Engineer: What is the target, what is the starting design, and how does one sit on the other?

Analyst: The target is HigA, the antitoxin of a bacterial toxin-antitoxin pair; the sequence here may be one domain of it. The binder is an antibody Fv, with a heavy chain (HC) and a light chain (LC). Nobody has measured binding here: the structures and the effects of every edit are computed by a structure prediction model. Residues are numbered sequentially along each chain, not by an antibody scheme.

Target sequence: MSVTDAAKSLGVTRTALSRILNGSTGISADMALRLEAALDTSAEMWTSMQSQYELWCASQQDRPEIKPILVHL

Starting design: VH: QVQLVQSGAEVKKPGASVKVSCKASGYTFTDIYIHWVRQAPGQGLEWMGTIDPKSGNTNYAQKFQGRVSMTRDTSTSTVYMELSSLRYEDTAVYYCARPNTPLFRAMGLFGGGEFHYWGQGTLVTVSS VL: QSVLTQPASVSGSPGQSITISCTGTSSDLGDDNLVSWYQQHPGKAPKLMIYEDSKRPSGVSSRFSGSKSGNTASLTISGLQAEDEADYYCFSVTDDDEPVFGGGTKLTVL

Predicted structure:
């Protein structure tokens, strides 16, 4: 699928979608709900994309060693 | 440190094929599309196509349909570009390049982004 | 033939500002097409200087700025320096989702 076709299906401009996919622009929860109300898309899809990008950016950075906190059930 | 390291220069005869490699390091190889761009001597830049390194799916420029094949080996974090039926005008420096976002590949969308990281280039000379 | 049109060359003196233009059709370089700029020194790979019309990647000098109006994008280099002498390419993804480069502009610093 192309960015153009996806933007049409989501009811956004091609540049708006490209900026989101570049991680340059987030979509607020309010905007995600507006898009869900106006389009056949879920608000969770939009917020999930932003969260996945933020996690990816963070995963590229160094961290101290973190040991798991183990809880036996 | 993201790096894209390409194979060395090649000399080929007209009608032969060439296969250029691009080894990625410094990030998760399967997260991000890799593109190929070429530049003939004294000429501008020309996009050839894109590969999804996770699935192997490709999107080629129409000019190269039928002559270009892009593949990858996830065990070595390497993509390959093979150009067949070489002509004198295929003499060029061939670059691999990558955007700085996983989201185009994650959503399965071609036709976006820009090239934040480039390989050093591979000169392919086609001569008799 | 290049989809995006740039002047073949531009020149300026050290310390001056220069602007490189890039023009396309509304489907190649319009409201719905983000523009990038690449710098290339002889024998080197291109380097991204501007993306999304006006953003600079980390490590790119604030002397480089980008803008777009109508179907024309502009790269402006202020405080021109000898190391700015290079080829410059505009870049866009068309409404058909095809990555395209301009024909390139040779910048000479006199």
């Amino acid at each position: 699928m192309s960015v153009t076709d996806a933007a049409k299906s989501l009811g956004v401009t091609r540049t708006a979608l490209s900026r989101i996919l570049n991680g340059s622009t987030g979509i607020s929860a309010d905007m995600a709900l507006r898009l869900e109300a106006a389009l056949d898309t879920s608000a969770e899809m939009w917020t999930s994309m932003q969260s996945q990008y933020e996690l990816w950016c963070a995963s590229q950075q160094d961290r101290p060693e973190i040991k798991p906190i183990l809880v036996h059930l | 440190q993201v790096q894209l390291v390409q194979s060395g220069a090649e000399v080929k005869k007209p009608g032969a094929s060439v296969k250029v490699s691009c080894k990625a390091s410094g990030y998760t190889f399967t997260d991000i599309y890799i593109h190929w761009v070429r530049q003939a001597p004294g000429q501008g830049l020309e996009w050839m196509g894109t590969i999804d390194p996770k699935s192997g799916n490709t999107n080629y420029a129409q000019k190269f349909q039928g002559r270009v094949s892009m593949t990858r080996d996830t065990s070595t974090s390497t993509v390959y570009m093979e150009l067949s039926s070489l002509r004198y005008e295929d003499t060029a420096v061939y670059y691999c390049a990558r955007p700085n976002t996983p989201l185009f590949r994650a959503m399965g969308l071609f036709g976006g982004g820009e090239f934040h990281y480039w390989g050093q280039g591979t000169l392919v000379t086609v001569s008799s | 033939q290049s989809v995006l049109t740039q002047p073949a060359s531009v020149s300026g003196s050290p310390g001056q500002s220069i602007t490189i233009s890039c023009t396309g059709t509304s489907s190649d370089l319009g409201d719905d097409n983000l523009v990038s700029w690449y710098q290339q020194h002889p024998g080197k790979a291109p380097k991204l200087m501007i993306y999304e019309d006006s953003k600079r990647p980390s490590g790119v000098s604030s002397r480089f700025s980008g803008s777009k109006s109508g179907n024309t994008a502009s790269l402006t280099i202020s405080g021109l320096q000898a190391e700015d002498e290079a080829d410059y390419y505009c870049f866009s993804v068309t409404d058909d989702d095809e990555p395209v480069f301009g024909g390139g502009t040779k910048l000479t610093v006199l």

In the model, the long CDR-H3 loop of the HC does most of the work. Leu103, Phe104 and Leu109 lie against greasy target residues, chiefly Leu21, with Val3, Met1 and Ala6 nearby. Thr101 hydrogen-bonds through its side chain to the backbone of target Leu21, and Glu114 bonds to target Asn22. The LC covers a more polar side: Glu52 forms a salt bridge with target Arg19, and Asp97 forms one with target Arg14.

Engineer: Take the middle of CDR-H3 first. What does HC Leu103Phe do?

Analyst: Leu103 touches only Leu21 on the target. With Phe there, predicted binding is improved by a large margin, so this edit is carried forward. Phe103 reaches Leu21, Gly23, Ile27, Met49, Gln50 and Tyr53. Some contacts disappear elsewhere, including the backbone pairing of HC Phe110 with target Met1 and Val3. The likely reason for the gain is size: a large aromatic ring covers more of this mostly greasy patch than Leu can.

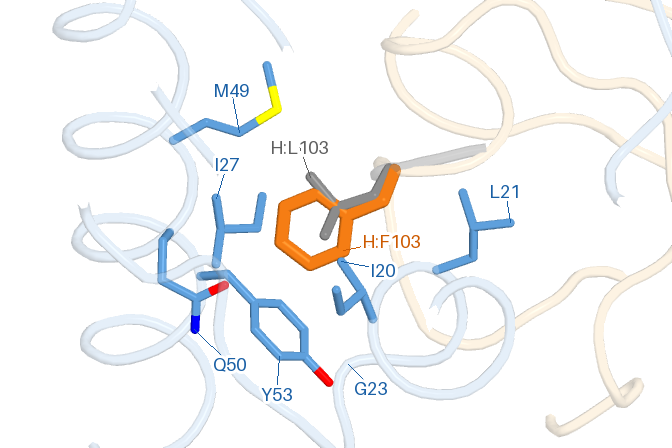
HC Leu103Phe, with the old side chain in gray, the new one in orange and target residues Ile20, Leu21, Gly23, Ile27, Met49, Gln50 and Tyr53 in blue; the old binder is laid onto the new pose. Each close-up shows one of several predicted models, with close polar atoms joined by dashes; only those that persist from model to model count as bonds in the text.

Engineer: Further along the same loop, how does HC Met107Leu fare?

Analyst: Met107 lies against target Leu21, Leu35 and Trp46. The variant underperforms the best design so far in silico, so Met stays. Leu107 keeps Leu21 and Trp46 but swaps Leu35 for Leu39, and neighbouring HC Leu109 loses its contact with Leu21. Both side chains are greasy, so the difference probably lies in shape: Met is longer and more flexible.

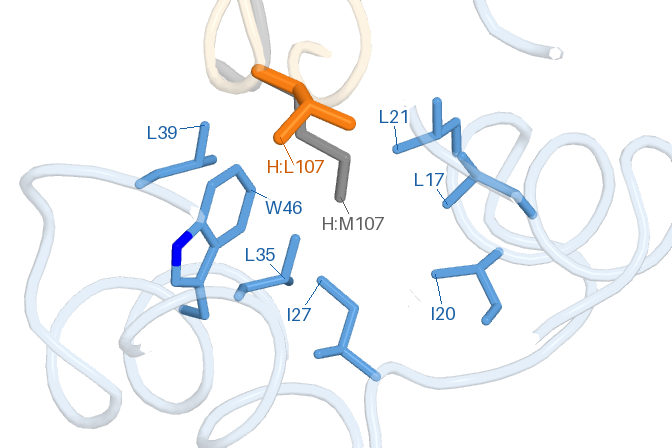
HC Met107Leu beside target residues Leu17, Ile20, Leu21, Ile27, Leu35, Leu39 and Trp46.

Engineer: Now the light chain. What about LC Asp97Phe, in CDR-L3?

Analyst: Asp97 pairs its negative charge with target Arg14, hydrogen-bonds through its side chain to the backbone of Val3, and touches Ser2 and Val3. The edit is predicted to be severely damaging and is dropped. The model no longer places the complex reliably, so there are no new contacts to read. A plausible cause is that Phe has no charge to offer Arg14.

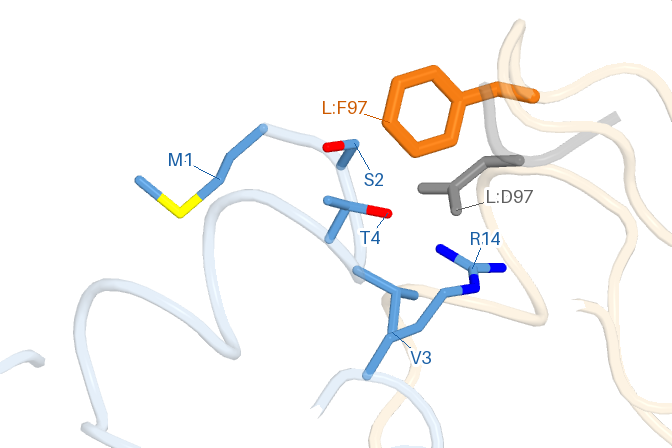
LC Asp97Phe near target residues Met1, Ser2, Val3, Thr4 and Arg14, with the variant laid onto the earlier design's pose.

Engineer: Next come three edits together: HC Phe103Val, HC Phe104Ala and LC Val93Lys. What do they replace, and what follows?

Analyst: Phe103 has the broad contact described above, Phe104 lies against target Leu21, and LC Val93 is only marginally in contact with Arg14. The variant is predicted to bind far worse, and none of the three is kept. Val103 touches just Ile20 and Leu21, Ala104 hardly reaches Leu21, and Lys93 stays at the margin of Arg14. Lost aromatic bulk is a likely contributor, but the trio can't be divided into separate effects.

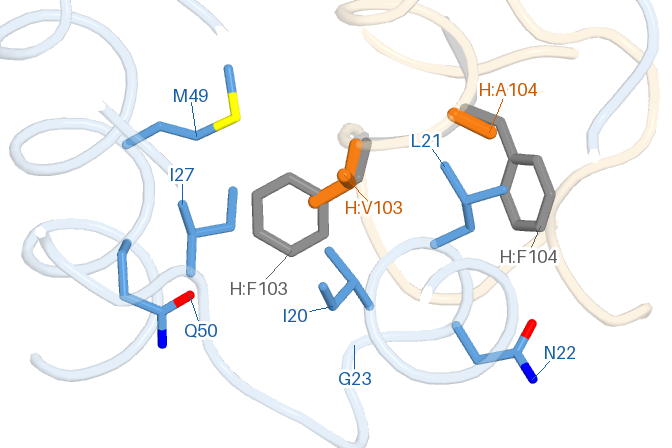
HC Phe103Val and HC Phe104Ala beside target residues Ile20, Leu21, Asn22, Gly23, Ile27, Met49 and Gln50.

Engineer: And HC Asn100His, at the start of the loop?

Analyst: Asn100 makes only slight contact with target Tyr53. Predicted binding is essentially unchanged, and the best design so far keeps Asn. Yet His100 does form new contacts: a hydrogen bond to Tyr53, and packing against Tyr53 and Trp56. The contacts don't explain why this brings no predicted gain.

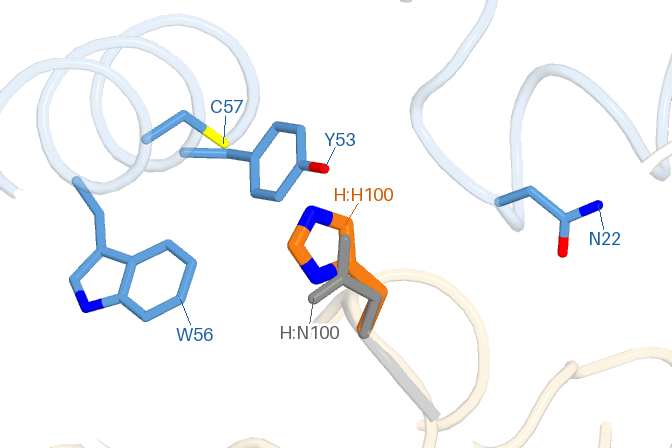
HC Asn100His beside target residues Asn22, Tyr53, Trp56 and Cys57.

Engineer: Suppose the same HC Asn100His is combined with HC Thr101Ser and LC Asp32Glu?

Analyst: Thr101 hydrogen-bonds through its side chain to the backbone of target Leu21 and touches Asn22 and Tyr53. LC Asp32, in CDR-L1, lies against Arg14 and bonds to it through its own backbone. Together, the three edits are predicted to be advantageous, and all are carried forward.

His100 makes the same contacts with Tyr53 and Trp56 as before. Ser101 keeps the bond to Leu21, while Glu32 now uses its side chain to bond to the backbone of Arg14 and Thr15 and to the Thr15 side chain. Since His100 alone is neutral, the gain may come from another edit or from the combination; this variant can't say which.

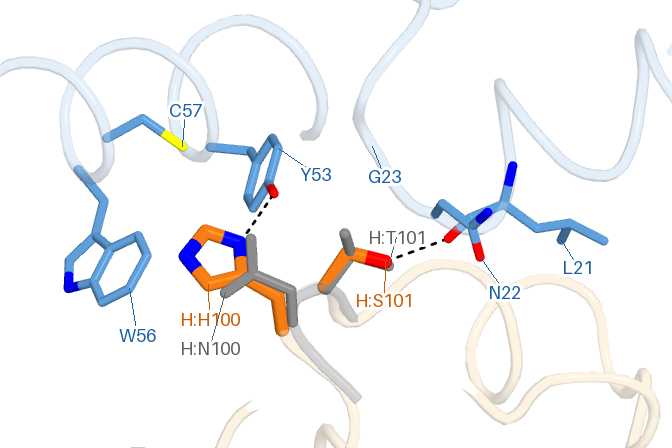
HC Asn100His and HC Thr101Ser beside target residues Leu21, Asn22, Gly23, Tyr53, Trp56 and Cys57.

Engineer: From that design, what about HC His100Trp, HC Ala106Tyr and LC Glu32Leu at once?

Analyst: His100 contacts Tyr53 and Trp56, Ala106 nestles against target Trp46 and Met49, and LC Glu32 holds Arg14 and Thr15. This variant is predicted to bind far worse, so the best design so far stands. The complex is not placed reliably, leaving no contacts to interpret. Two edits add bulk and one removes a charged, polar side chain; any of them could be at fault.

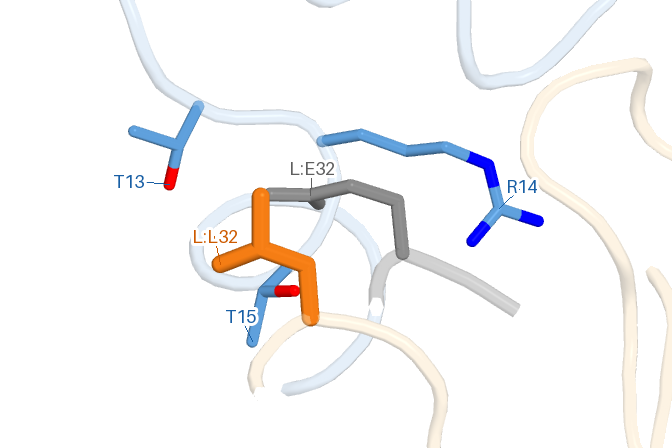
LC Glu32Leu beside target residues Thr13, Arg14 and Thr15.

Engineer: Does LC Glu32Asp, on its own, tell us more about that position?

Analyst: It tests Glu32, with its side-chain bonds to Arg14 and Thr15, against the shorter Asp. The edit is predicted to be tolerated, with no real change, and Glu is retained. Asp32 returns to a backbone hydrogen bond with Arg14 and loses the bonds to Thr15. Either acid seems to serve beside the positive Arg14, so Glu32 is not an obvious source of the earlier three-edit gain.

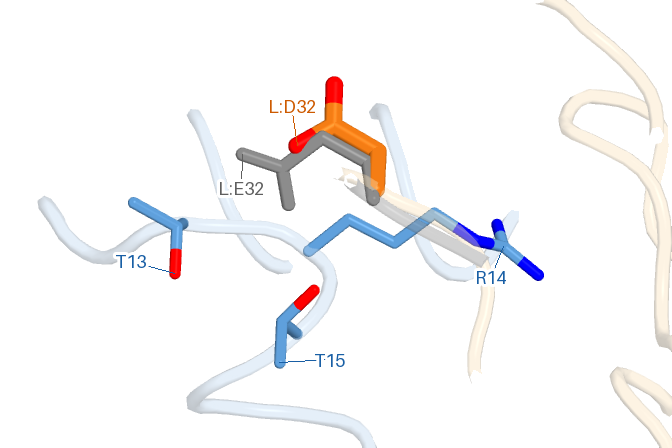
LC Glu32Asp beside target residues Thr13, Arg14 and Thr15.

Engineer: Back to the central aromatic: what does HC Phe103Leu do in this newer design?

Analyst: Phe103 spans Leu21, Gly23, Ile27, Met49, Gln50 and Tyr53. Taking it away is predicted to be heavily damaging, and Phe stays. Leu103 touches only Leu21, and HC His100 also loses Tyr53 and Trp56. This mirrors the first comparison, which supports the inference that the larger aromatic side chain matters here.

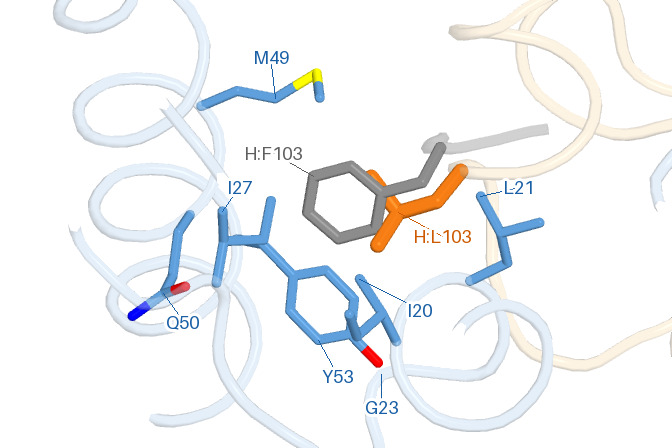
HC Phe103Leu beside target residues Ile20, Leu21, Gly23, Ile27, Met49, Gln50 and Tyr53.

Engineer: LC Asp95Asn removes a charge in CDR-L3. What does Asp95 do, and does the edit matter?

Analyst: Asp95 bonds to target Thr4 through its backbone, not its side chain. Predicted binding is about the same, and the edit is not carried forward. Asn95 makes the same backbone bond, which probably explains the tolerance, although a few contacts elsewhere vanish.

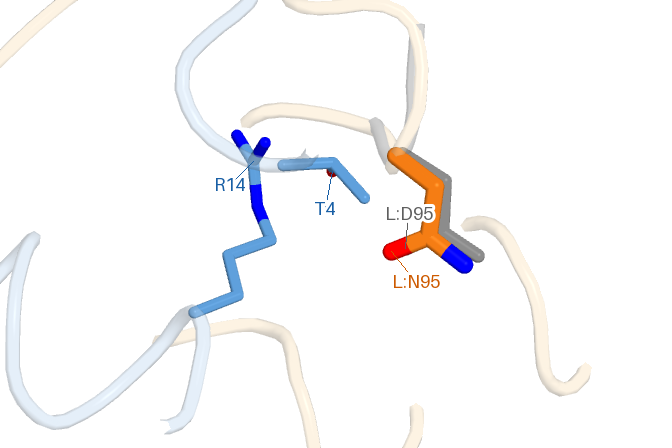
LC Asp95Asn beside target residues Thr4 and Arg14.

Engineer: And LC Asp31Glu, in CDR-L1?

Analyst: Asp31 likewise uses its backbone, here to bond to target Thr15. The variant performs on a par with the best design so far in silico, which remains in place. Glu31 preserves that bond. The charge is also the same, so a longer side chain probably changes little.

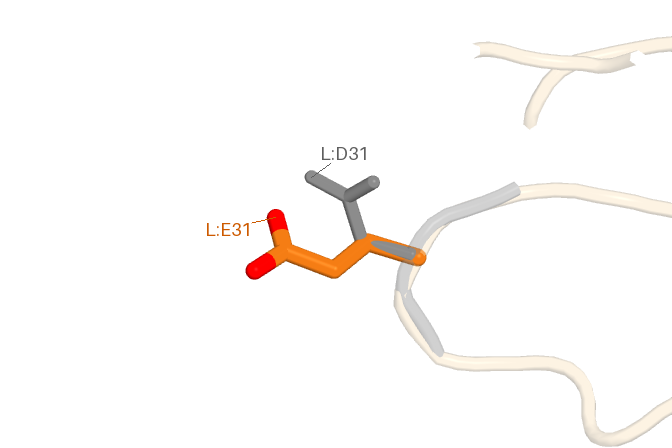
LC Asp31Glu, with no target residue close enough to be drawn.

Engineer: LC Asp97 comes up again, this time as LC Asp97Lys. What happens?

Analyst: The residue at stake still makes the salt bridge with Arg14 and the side-chain bond to the backbone of Val3. Predicted binding is sharply reduced, and Asp stays. Again the complex has no reliable placement. Lys would set a positive charge near the positive Arg14, so repulsion is a reasonable inference.

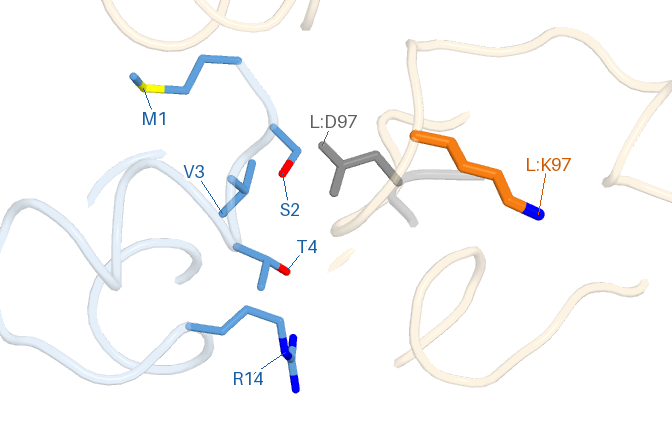
LC Asp97Lys beside target residues Met1, Ser2, Val3, Thr4 and Arg14.

Engineer: What if the small residue beside His100 becomes aromatic, as HC Ser101Phe?

Analyst: Ser101 hydrogen-bonds through its side chain to the backbone of Leu21 and touches Tyr53. The edit is predicted to be very damaging and is rejected. Phe101 actually touches more residues, namely Asn22, Gly23, Tyr53 and Cys57, but the bond to Leu21 is gone and HC His100 loses its contacts. Phe is bulky and has no hydroxyl to replace that of Ser, which may be why the extra contact doesn't pay.

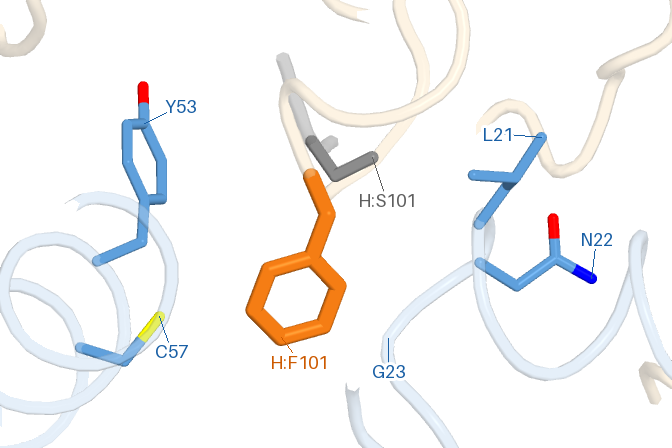
HC Ser101Phe beside target residues Leu21, Asn22, Gly23, Tyr53 and Cys57.

Engineer: Another three-part variant: HC Phe104Pro, HC Leu109Arg and HC Tyr117Leu. What is being replaced?

Analyst: Phe104 lies against Leu21 and Asn22, Leu109 sits among Met1, Val3, Ala6 and Leu21, and Tyr117 has at most a faint contact with Trp56. The variant is predicted to bind far worse, so all three edits are discarded. No dependable pose comes out. Arg109 would bring a charge into greasy surroundings, a likely problem, but its share can't be separated from the other two.

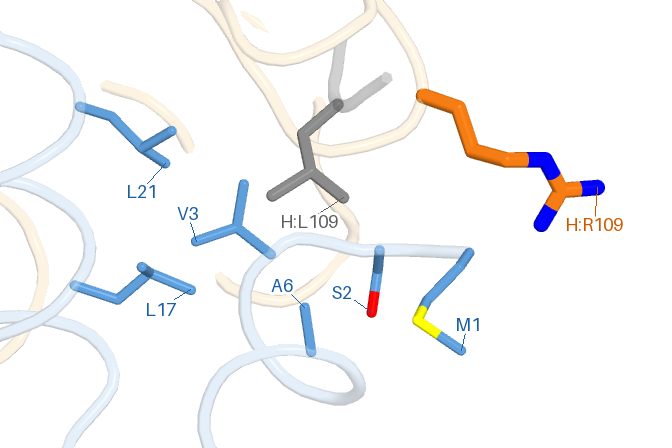
HC Leu109Arg near target residues Met1, Ser2, Val3, Ala6, Leu17 and Leu21, with the variant laid onto the earlier design's pose.

Engineer: How about a gentler change at that position, HC Phe104Tyr, together with LC Asn33Leu?

Analyst: Phe104 is the residue against Leu21 and Asn22; LC Asn33 has only slight contact with Arg14 and Thr15. The pair outperforms the best design so far in silico, and both edits are carried forward. Tyr104 keeps Leu21, Leu33 now rests against Arg14, and HC Ser101 adds a side-chain bond to the backbone of Asn22. Some LC bonds to Thr15 are lost. The contacts don't settle which edit helps.

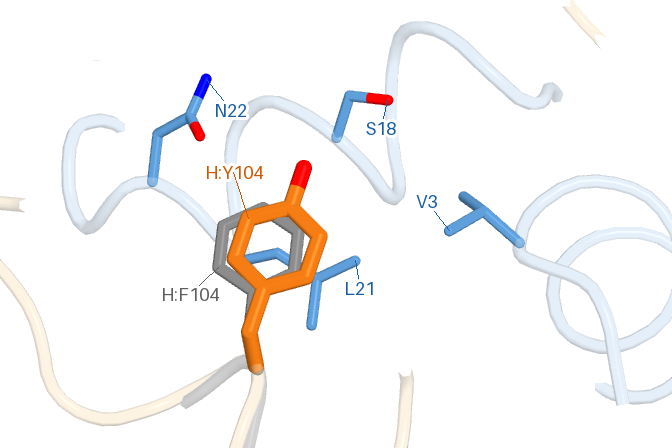
HC Phe104Tyr beside target residues Val3, Ser18, Leu21 and Asn22.

Engineer: With those in place, what does LC Leu34Tyr do?

Analyst: Leu34 lies against target Arg19. Replacing it is predicted to be strongly damaging, and Leu remains. The model gives no trustworthy placement, so the cause is uncertain; the larger Tyr may simply not fit.

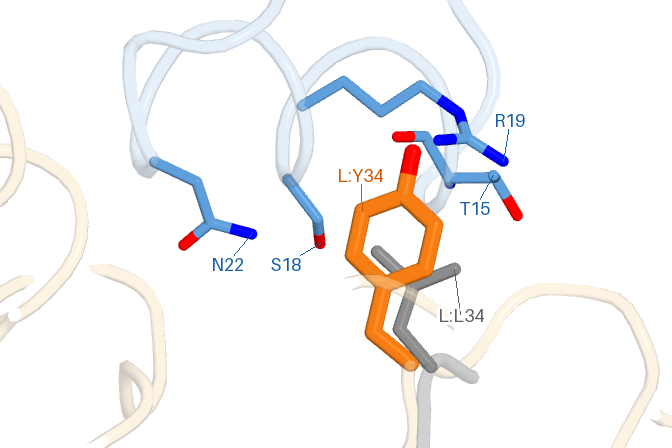
LC Leu34Tyr near target residues Thr15, Ser18, Arg19 and Asn22, with the variant laid onto the earlier design's pose.

Engineer: And two tryptophans in CDR-H3, HC Ser101Trp with HC Ala106Trp?

Analyst: Ser101 bonds to the backbone of Leu21 and Asn22 and touches Tyr53, while Ala106 lies against Trp46 and Met49. The double variant is predicted to bind much worse, and neither edit is kept. Trp101 spreads over Asn22, Gly23, Tyr53, Glu54 and Cys57, and Trp106 adds Tyr53, but both Ser101 bonds disappear. That fits the Ser101Phe result, though the part played by Trp106 is not isolated.

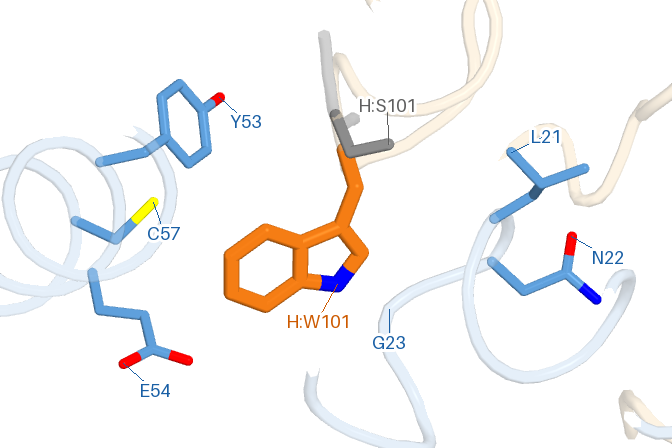
HC Ser101Trp beside target residues Leu21, Asn22, Gly23, Tyr53, Glu54 and Cys57.

Engineer: Which design ends up on top, then?

Analyst: The one that gains HC Phe104Tyr and LC Asn33Leu. It also carries HC Asn100His, HC Thr101Ser, HC Leu103Phe and LC Asp32Glu. It is predicted to bind far better than the starting design, and the model places its interface with confidence.

Final design: VH: QVQLVQSGAEVKKPGASVKVSCKASGYTFTDIYIHWVRQAPGQGLEWMGTIDPKSGNTNYAQKFQGRVSMTRDTSTSTVYMELSSLRYEDTAVYYCARPHSPFYRAMGLFGGGEFHYWGQGTLVTVSS VL: QSVLTQPASVSGSPGQSITISCTGTSSDLGDELLVSWYQQHPGKAPKLMIYEDSKRPSGVSSRFSGSKSGNTASLTISGLQAEDEADYYCFSVTDDDEPVFGGGTKLTVL

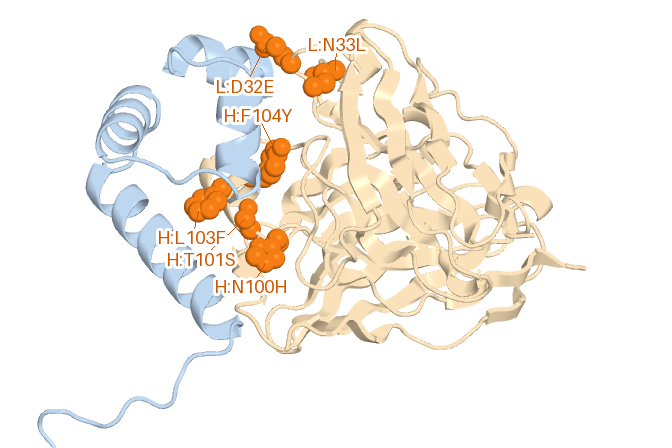
The whole final complex, with the target in pale blue, the binder in pale orange and the side chains that differ from the start as orange spheres.

Engineer: What does this target want from a binder?

Analyst: The predictions favor a greasy, well-fitted CDR-H3 flanked by a light chain that answers the target's positive charges.

At HC 103, they favor Phe: Leu is much worse in both comparisons, and Val fares badly in a combined variant. At HC 107, Met is preferred to Leu. At HC 101, they favor a small side chain with a hydroxyl that can bond to the target's backbone around Leu21. Phe fails there despite touching more residues, and Trp fails alongside a second edit. More contact is not automatically better.

On the light chain, Asp97 is the clearest requirement, since both Phe and Lys are heavily damaging opposite Arg14. Leu34 is also worth keeping, at least over Tyr. LC 31, 32 and 95 are more forgiving of the close substitutes tried, and HC 100 accepts Asn or His.

Other lessons stay provisional. Tyr104 on the HC and Leu33 on the LC help as a pair, and the doubts about bulk at HC 106 or a charge at HC 109 come only from combined edits. The predictions therefore favor protecting HC Phe103 and LC Asp97 first, and avoiding bulk at HC 101 and lost or reversed charge opposite Arg14.